# Designing a minibinder for a Burkholderiales zinc finger protein

The binder covers a surface running from the target's helices to its neighbouring strands and loops, where aromatic and aliphatic side chains lie among charged ones. The target is a zinc finger FPG/IleRS-type domain-containing protein from Burkholderiales, possibly one domain of it. All structures and outcomes here are computed, and none has been tested experimentally.

Target: MPAPPDEAQLVERWNRIRAVRAEVHKKIEPLREQGAIGSSLQAEVEVVADAVTTEHLQSLGEDLRFVLITSRAQARAAEHTSSEQVVVNPSAHTKCERCWHWRADVGGDPSHPTICGRCVSNLFGTGEPRRFA

Starting binder: GYFTADELIERLKKELPEKYKDYNIFVFYHGGYVFILLIGPEYDYDAKFFDQLLGENFTVESAVKYFSQ

Predicted structure:
């Protein structure tokens, strides 16, 4: 069982994650100004970063998109520093009528055609555990 | 302490300013940070990181104070 990270490591991890969020939102800004999206929630993001940054982002799992305030977020390691980039596209998916994120799985349950799978699970299924410390 | 997201969200719904009454509330904890995301029906948002490792106390009261500014 790994030792818990110390305070300095956690601060550095979150400084790096916040820096990525700032870069993501810099990329989103022109799309909003152009009218291609109405908010960051319409954005889908891929972050191509160094190995350490990629590990930090991937460790957030499904929470990554929420931390970046987008409807979809993925991170992968760049092969070279010159390949590092943040790619932002407007979502082509449908808005979930409950959580207001644009999600590919909206309508995947025909009994609940206007909401995404996460919302179906949270309202009618097993949900997801969340913990606070 | 340790509590569920549902308990925290219910307290926030009761105590946040009226302007957030129709907002969806998302709360996350990752290694000493608490992140609160409020998303409105016009797809606007407000958000706060509480950096407890830098002395920024998270409580329902401090969150309400922040979002009441």
């Amino acid at each position: 069982m790994p030792a818990p990270p110390d305070e300095a490591q956690l601060v550095e991890r979150w400084n790096r994650i916040r820096a990525v969020r700032a870069e993501v939102h810099k990329k989103i800004e022109p799309l909003r100004e152009q009218g291609a999206i109405g908010s960051s929630l319409q954005a889908e993001v891929e972050v191509v970063a160094d190995a350490v940054t990629t590990e930090h982002l991937q460790s957030l799992g499904e929470d990554l998109r929420f931390v970046l305030i987008t409807s979809r977020a993925q991170a992968r390691a760049a092969e070279h520093t010159s390949s590092e980039q943040v790619v932002v596209n407007p979502s082509a998916h449908t808005k979930c009528e409950r959580c207001w994120h644009w999600r590919a799985d909206v309508g995947g349950d025909p009994s609940h055609p206007t909401i995404c799978g996460r919302c179906v699970s949270n309202l009618f299924g097993t949900g997801e555990p969340r913990r606070f410390a | 302490g340790y509590f569920t997201a549902d308990e925290l969200i219910e307290r926030l719904k009761k105590e946040l300013p009226e302007k957030y009454k129709d907002y969806n509330i998302f709360v996350f904890y990752h290694g000493g940070y608490v992140f609160i995301l409020l998303i409105g029906p016009e797809y606007d948002y407000d958000a706060k990181f509480f950096d407890q490792l830098l002395g920024e106390n998270f409580t329902v009261e401090s969150a309400v104070k922040y979002f009441s500014q």

The 69-residue minibinder faces the target mainly with three strands. Each step mutates the baseline, the best design so far, and is compared with it.

## Step 1

Q: What happens when binder Tyr29 goes to Phe and Leu53 to Gln?

A: The pair is predicted to impair binding. Tyr29 rests against target Ala133, and loop residue Leu53 against target Glu7, Leu10 and Val11. The variant cannot be placed reliably, and neither mutation can be blamed alone. The baseline stays.

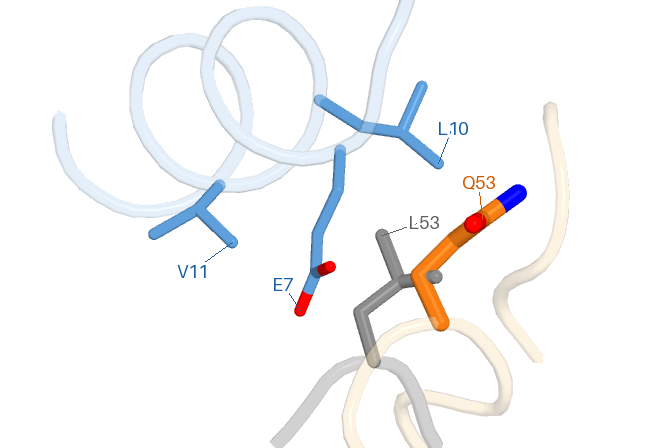
Leu53 to Gln near target Glu7, Leu10 and Val11, with the old side chain gray, the new orange and target residues blue. Only one of the repeated predictions is pictured each time, with dashes for its possible hydrogen bonds; the description keeps to bonds found in a majority of the models.

## Step 2

Q: How does binder Phe35 to Leu, in the second strand, fare?

A: The prediction is about level, so Phe stays. Phe35 touches target Val67 and Ile69, while Leu reaches only Val67. A smaller hydrophobic group apparently serves about as well as the plain ring.

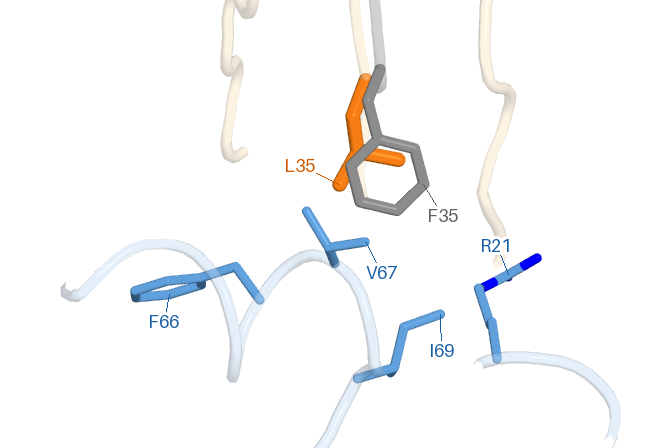
Phe35 to Leu beside target Phe66, Val67 and Ile69.

## Step 3

Q: What does binder Leu53 to Gly do?

A: Expected affinity hardly changes, and the baseline stands. Leucine's packing against target Glu7, Leu10 and Val11 shrinks to a faint touch on Val11, suggesting that this side chain contributes little.

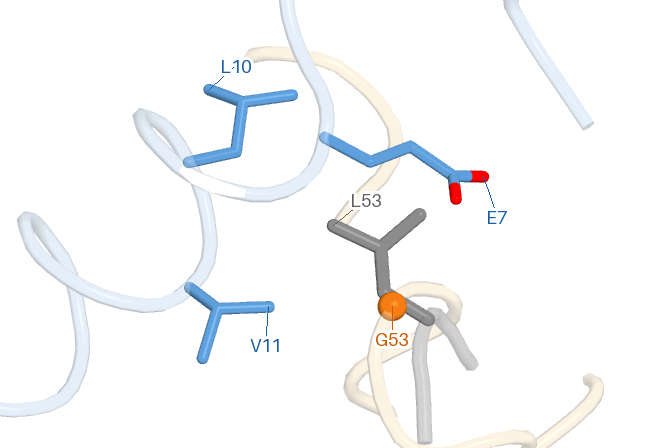
Leu53 to Gly beside target Glu7, Leu10 and Val11.

## Step 4

Q: What about binder Leu37 to Met, in the second strand?

A: It comes out behind in the prediction and is dropped. Leu37 sits against target Ile69, whereas the Met variant has no dependable pose. A flexible, unbranched chain may fit this spot less well.

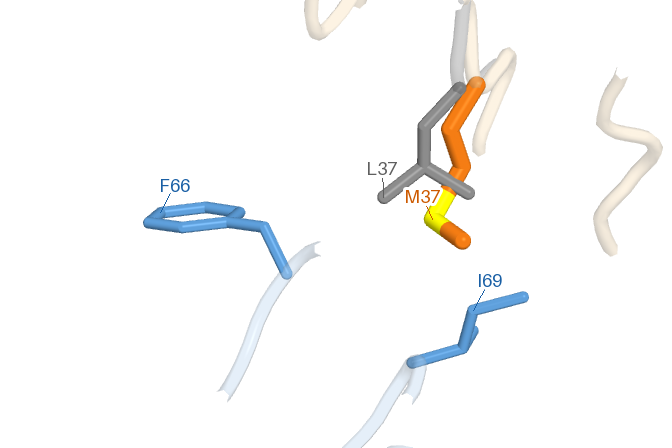
Leu37 to Met, laid onto the earlier pose, near target Phe66 and Ile69.

## Step 5

Q: What follows from binder Lys48 to Glu, in the third strand?

A: The mutation is expected to enhance affinity and joins the baseline. Lys48 has no steady partner, but Glu48 forms a salt bridge with target Arg18. Reversing the charge beside an arginine plausibly explains the gain, though other contacts also rearrange: binder Leu37, for example, now reaches target Phe66.

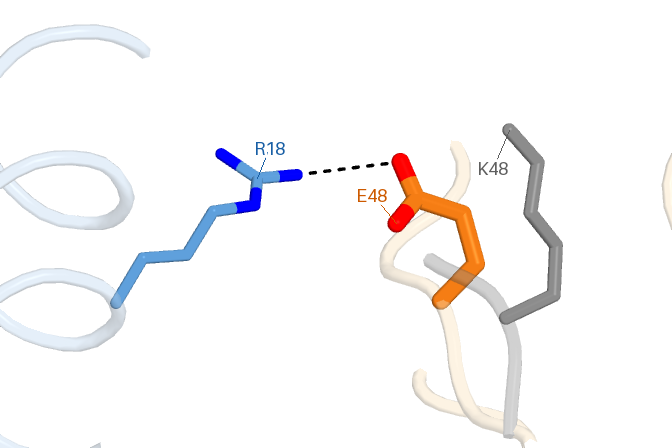
Lys48 to Glu beside target Arg18.

## Step 6

Q: How does binder Leu37 to Phe compare?

A: Binding is predicted to be impaired, so Leu stays. It lies against target Phe66 and Ile69, while the Phe variant's placement is uncertain. As with Met, hydrophobicity seems insufficient without the right shape.

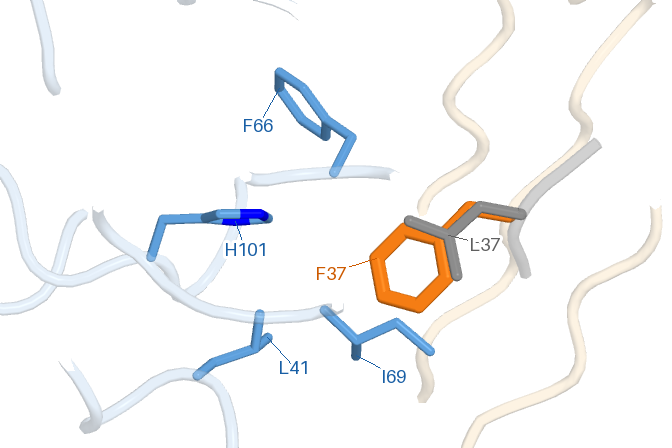
Leu37 to Phe among target Leu41, Phe66, Ile69 and His101.

## Step 7

Q: What is the effect of binder Pro41 to Lys?

A: This loop mutation is expected to reduce affinity and is discarded. Both residues touch target Trp100, but the pose shifts, and binder Phe35 leaves target Phe66 and Val67 for Trp14. Proline's rigidity may help hold the loop in place.

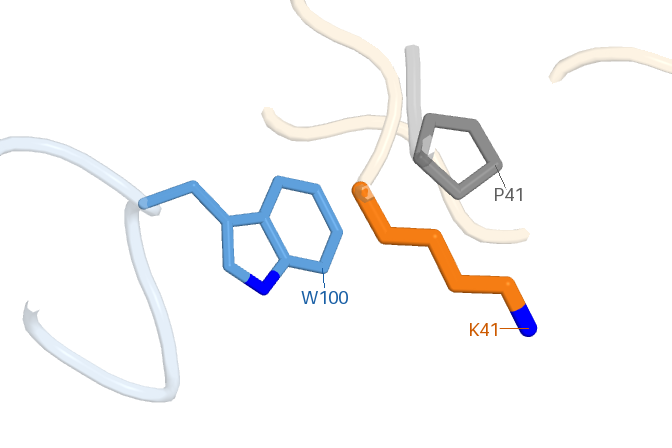
Pro41 to Lys beside target Trp100.

## Step 8

Q: How does binder Asp51 to Glu, in the third strand, turn out?

A: It falls behind in the prediction, and Asp remains. Asp51 lies near the like charge of target Glu7, whereas the longer Glu hydrogen-bonds to target Trp14 and forms a salt bridge with Arg18. These attractive contacts do not explain the result. The cost may lie in a shifted pose that takes binder Phe35 off target Phe66 and Val67.

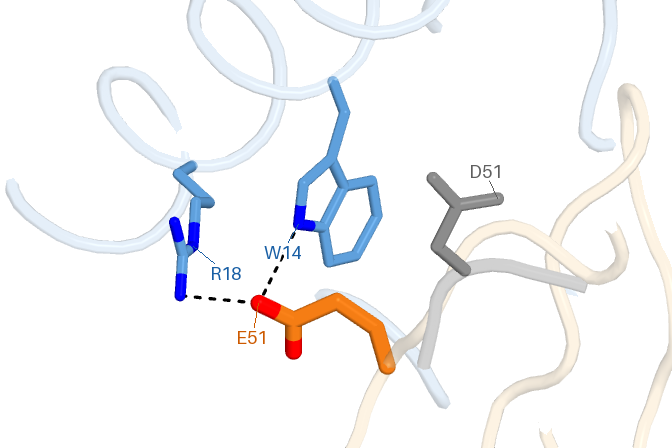
Asp51 to Glu near target Trp14 and Arg18, with the old binder laid onto the new pose.

## Step 9

Q: What happens with binder Leu37 to Trp?

A: It is predicted to impair binding severely, and the baseline holds. Leucine's fit against target Phe66 and Ile69 gives way to an unreliable pose. With Met and Phe also trailing, the site appears to prefer a compact, branched side chain.

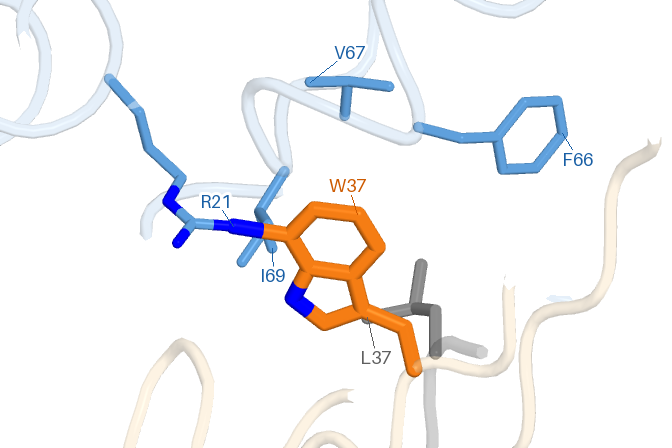
Leu37 to Trp among target Arg21, Phe66, Val67 and Ile69.

## Step 10

Q: What about binder Phe26 to Leu, in the first strand?

A: A large reduction in affinity is expected, so Phe stays. Its ring nestles against target Phe66, Cys99 and His101, and with Leu no convincing arrangement emerges. These aromatic surroundings probably call for a broad, flat partner.

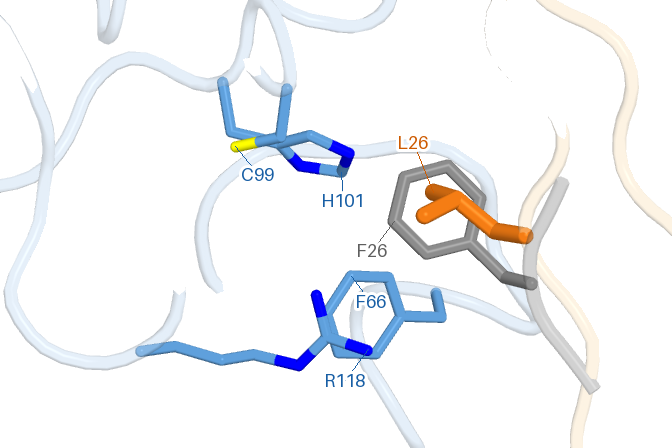
Phe26 to Leu among target Phe66, Cys99, His101 and Arg118.

## Step 11

Q: How do binder His30 to Ser and Tyr43 to Trp fare together?

A: They come out far behind in the prediction, and neither is kept. His30 hydrogen-bonds to target Asp63 and touches Trp14 and Leu60. Binder Tyr43 hydrogen-bonds to target Lys95 and touches Ser39, Leu41 and Trp100. Ser is shorter than His and Trp lacks tyrosine's hydroxyl, so either could account for the variant's uncertain placement.

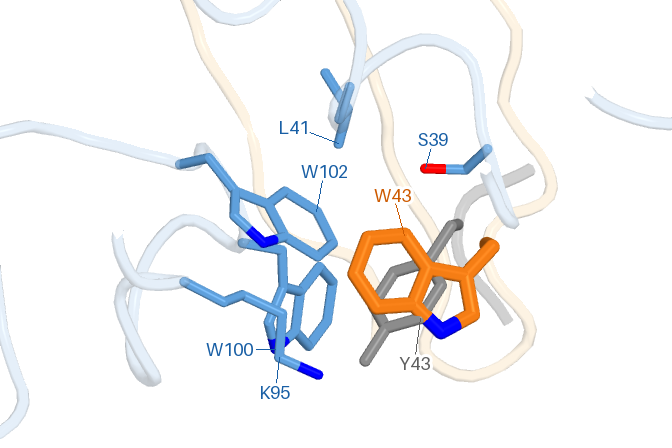
Tyr43 to Trp among target Ser39, Leu41, Lys95, Trp100 and Trp102.

## Step 12

Q: What comes of binder Tyr33 to His with Phe49 to Leu?

A: The combination is expected to reduce affinity and is set aside. Tyr33 covers target Leu10 and Trp14, but His keeps only Leu10. Binder Phe49 covers target Trp14, Arg18 and Val67, but Leu merely brushes Arg21 as the pose shifts. Lost packing around Trp14 is a plausible cause, though the mutations cannot be separated.

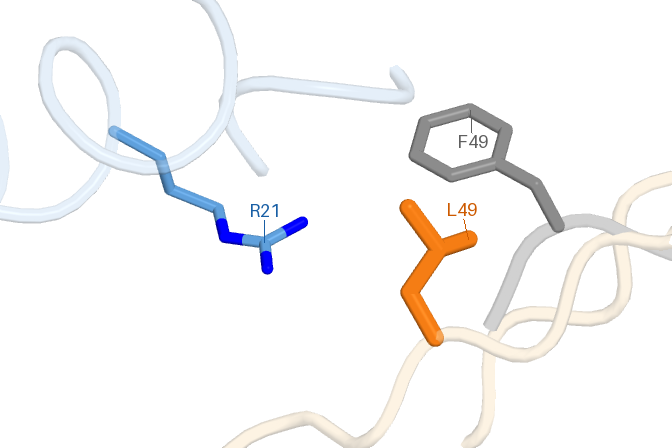
Phe49 to Leu near target Arg21, with the old binder laid onto the new pose.

## Step 13

Q: What does binder Gly40 to Phe, in the second strand, do?

A: The prediction puts it far behind, so Gly remains. Gly40 just grazes target Trp100, and the Phe variant has no trustworthy pose. The ring may lack room, or the backbone may need glycine's flexibility.

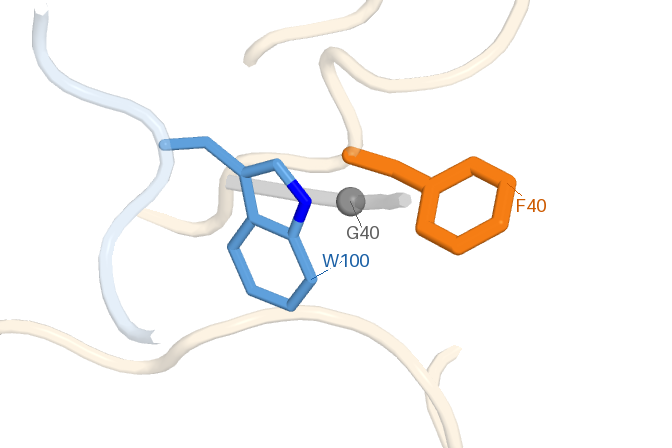
Gly40 to Phe beside target Trp100.

## Step 14

Q: What happens with binder Thr4 to Met and Phe35 to Tyr?

A: The pair is predicted to improve binding and becomes the baseline. Loop residue Thr4 skims target Arg130, and Met has no steady contact. Binder Tyr35 keeps phenylalanine's packing on target Phe66 and Val67 and adds hydrogen bonds to their backbone. Those bonds look helpful, but this step alone cannot assign credit.

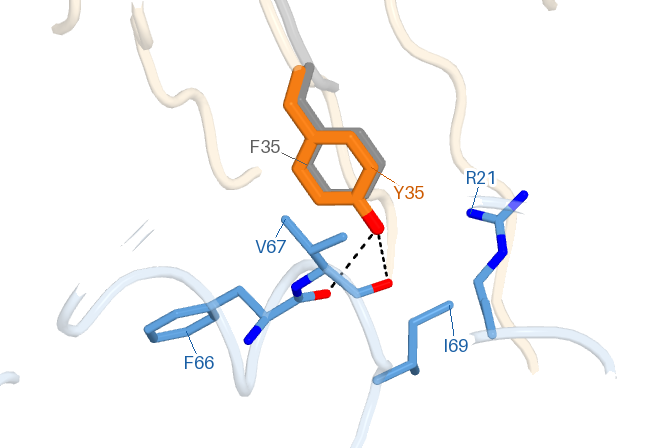
Phe35 to Tyr among target Arg21, Phe66, Val67 and Ile69.

## Step 15

Q: What if binder Tyr35 returns to Phe while Met4 stays?

A: Affinity is expected to drop sharply, so Tyr is retained. Removing the hydroxyl removes the backbone hydrogen bonds, the pose shifts, and the ring touches only target Val67. This isolates tyrosine's contribution and suggests that its hydroxyl anchors the strand as neither Phe nor Leu can.

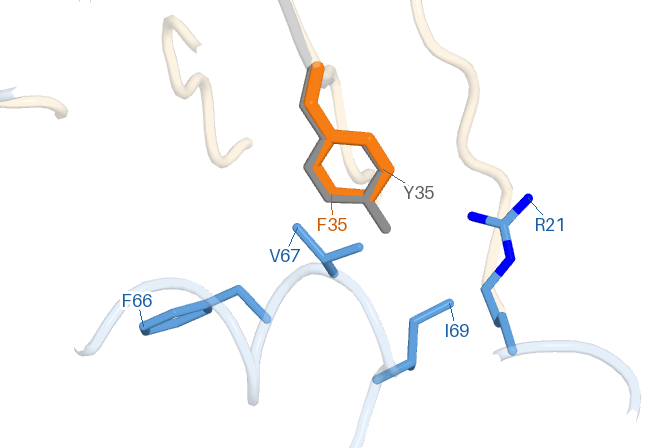
Tyr35 to Phe among target Arg21, Phe66, Val67 and Ile69.

## Step 16

Q: How does binder Gly32 to His, in a loop, fare?

A: It comes out far ahead in the prediction and is carried forward. Gly32 grazes target Leu10, and His only lightly touches Leu10 and Trp14, too little to explain the gain. The benefit may come from the shifted pose, in which binder Tyr45 meets target Arg21, binder Asp51 hydrogen-bonds to target Trp14, and binder Leu54 reaches target Val11.

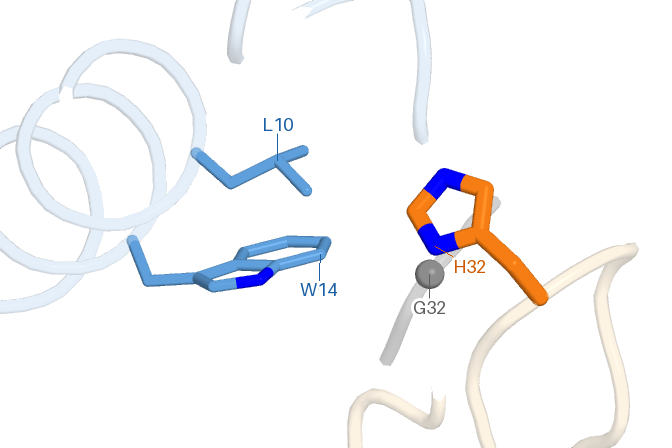
Gly32 to His beside target Leu10 and Trp14.

## Step 17

Q: What about binder Ala47 to Pro, in the third strand?

A: It is predicted to impair binding greatly and is dropped. Ala47 brushes target Arg21, while Pro packs against Ile69. The pose shifts, and binder Tyr43 loses its hydrogen bond to target Lys95. Proline lacks a backbone NH and may distort the strand.

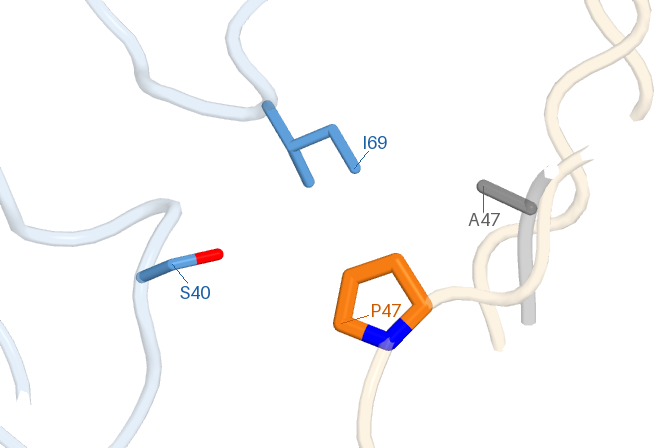
Ala47 to Pro near target Ser40 and Ile69, with the old binder laid onto the new pose.

## The resulting design

The best design comes from step 16 and carries Thr4 to Met, Gly32 to His, Phe35 to Tyr and Lys48 to Glu. It is predicted to be far ahead of the start, with a confidently modelled interface.

Final binder: GYFMADELIERLKKELPEKYKDYNIFVFYHGHYVYILLIGPEYDYDAEFFDQLLGENFTVESAVKYFSQ

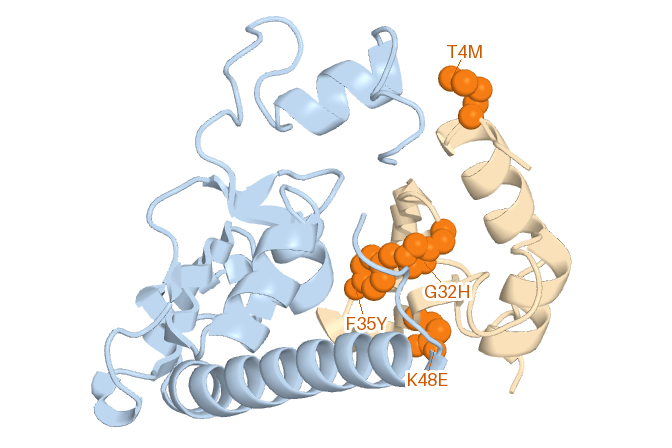
The final complex, with the target pale blue, the binder pale orange and side chains that differ from the start as orange spheres.

## What this target wants

Around target Phe66, Val67 and Ile69, the predictions favor closely fitted hydrophobic groups: Phe at binder position 26, Leu at 37, and Tyr at 35, whose hydroxyl reaches the target backbone. They also favor Glu at binder position 48, opposite target Arg18, and His at 32, probably for its effect on the pose.

In the model, binder Tyr33 and Phe49 cover target Trp14, and binder Tyr43 meets target Lys95 and Trp100. These aromatics seem worth keeping, though they are mutated only in paired changes.

On the binder, the predictions argue against Met or aromatics at 37, Leu at 26, bulk at 40, Lys in place of Pro41, Pro at 47 and Glu in place of Asp51. New local contacts appear to help only when the rest of the interface stays well seated.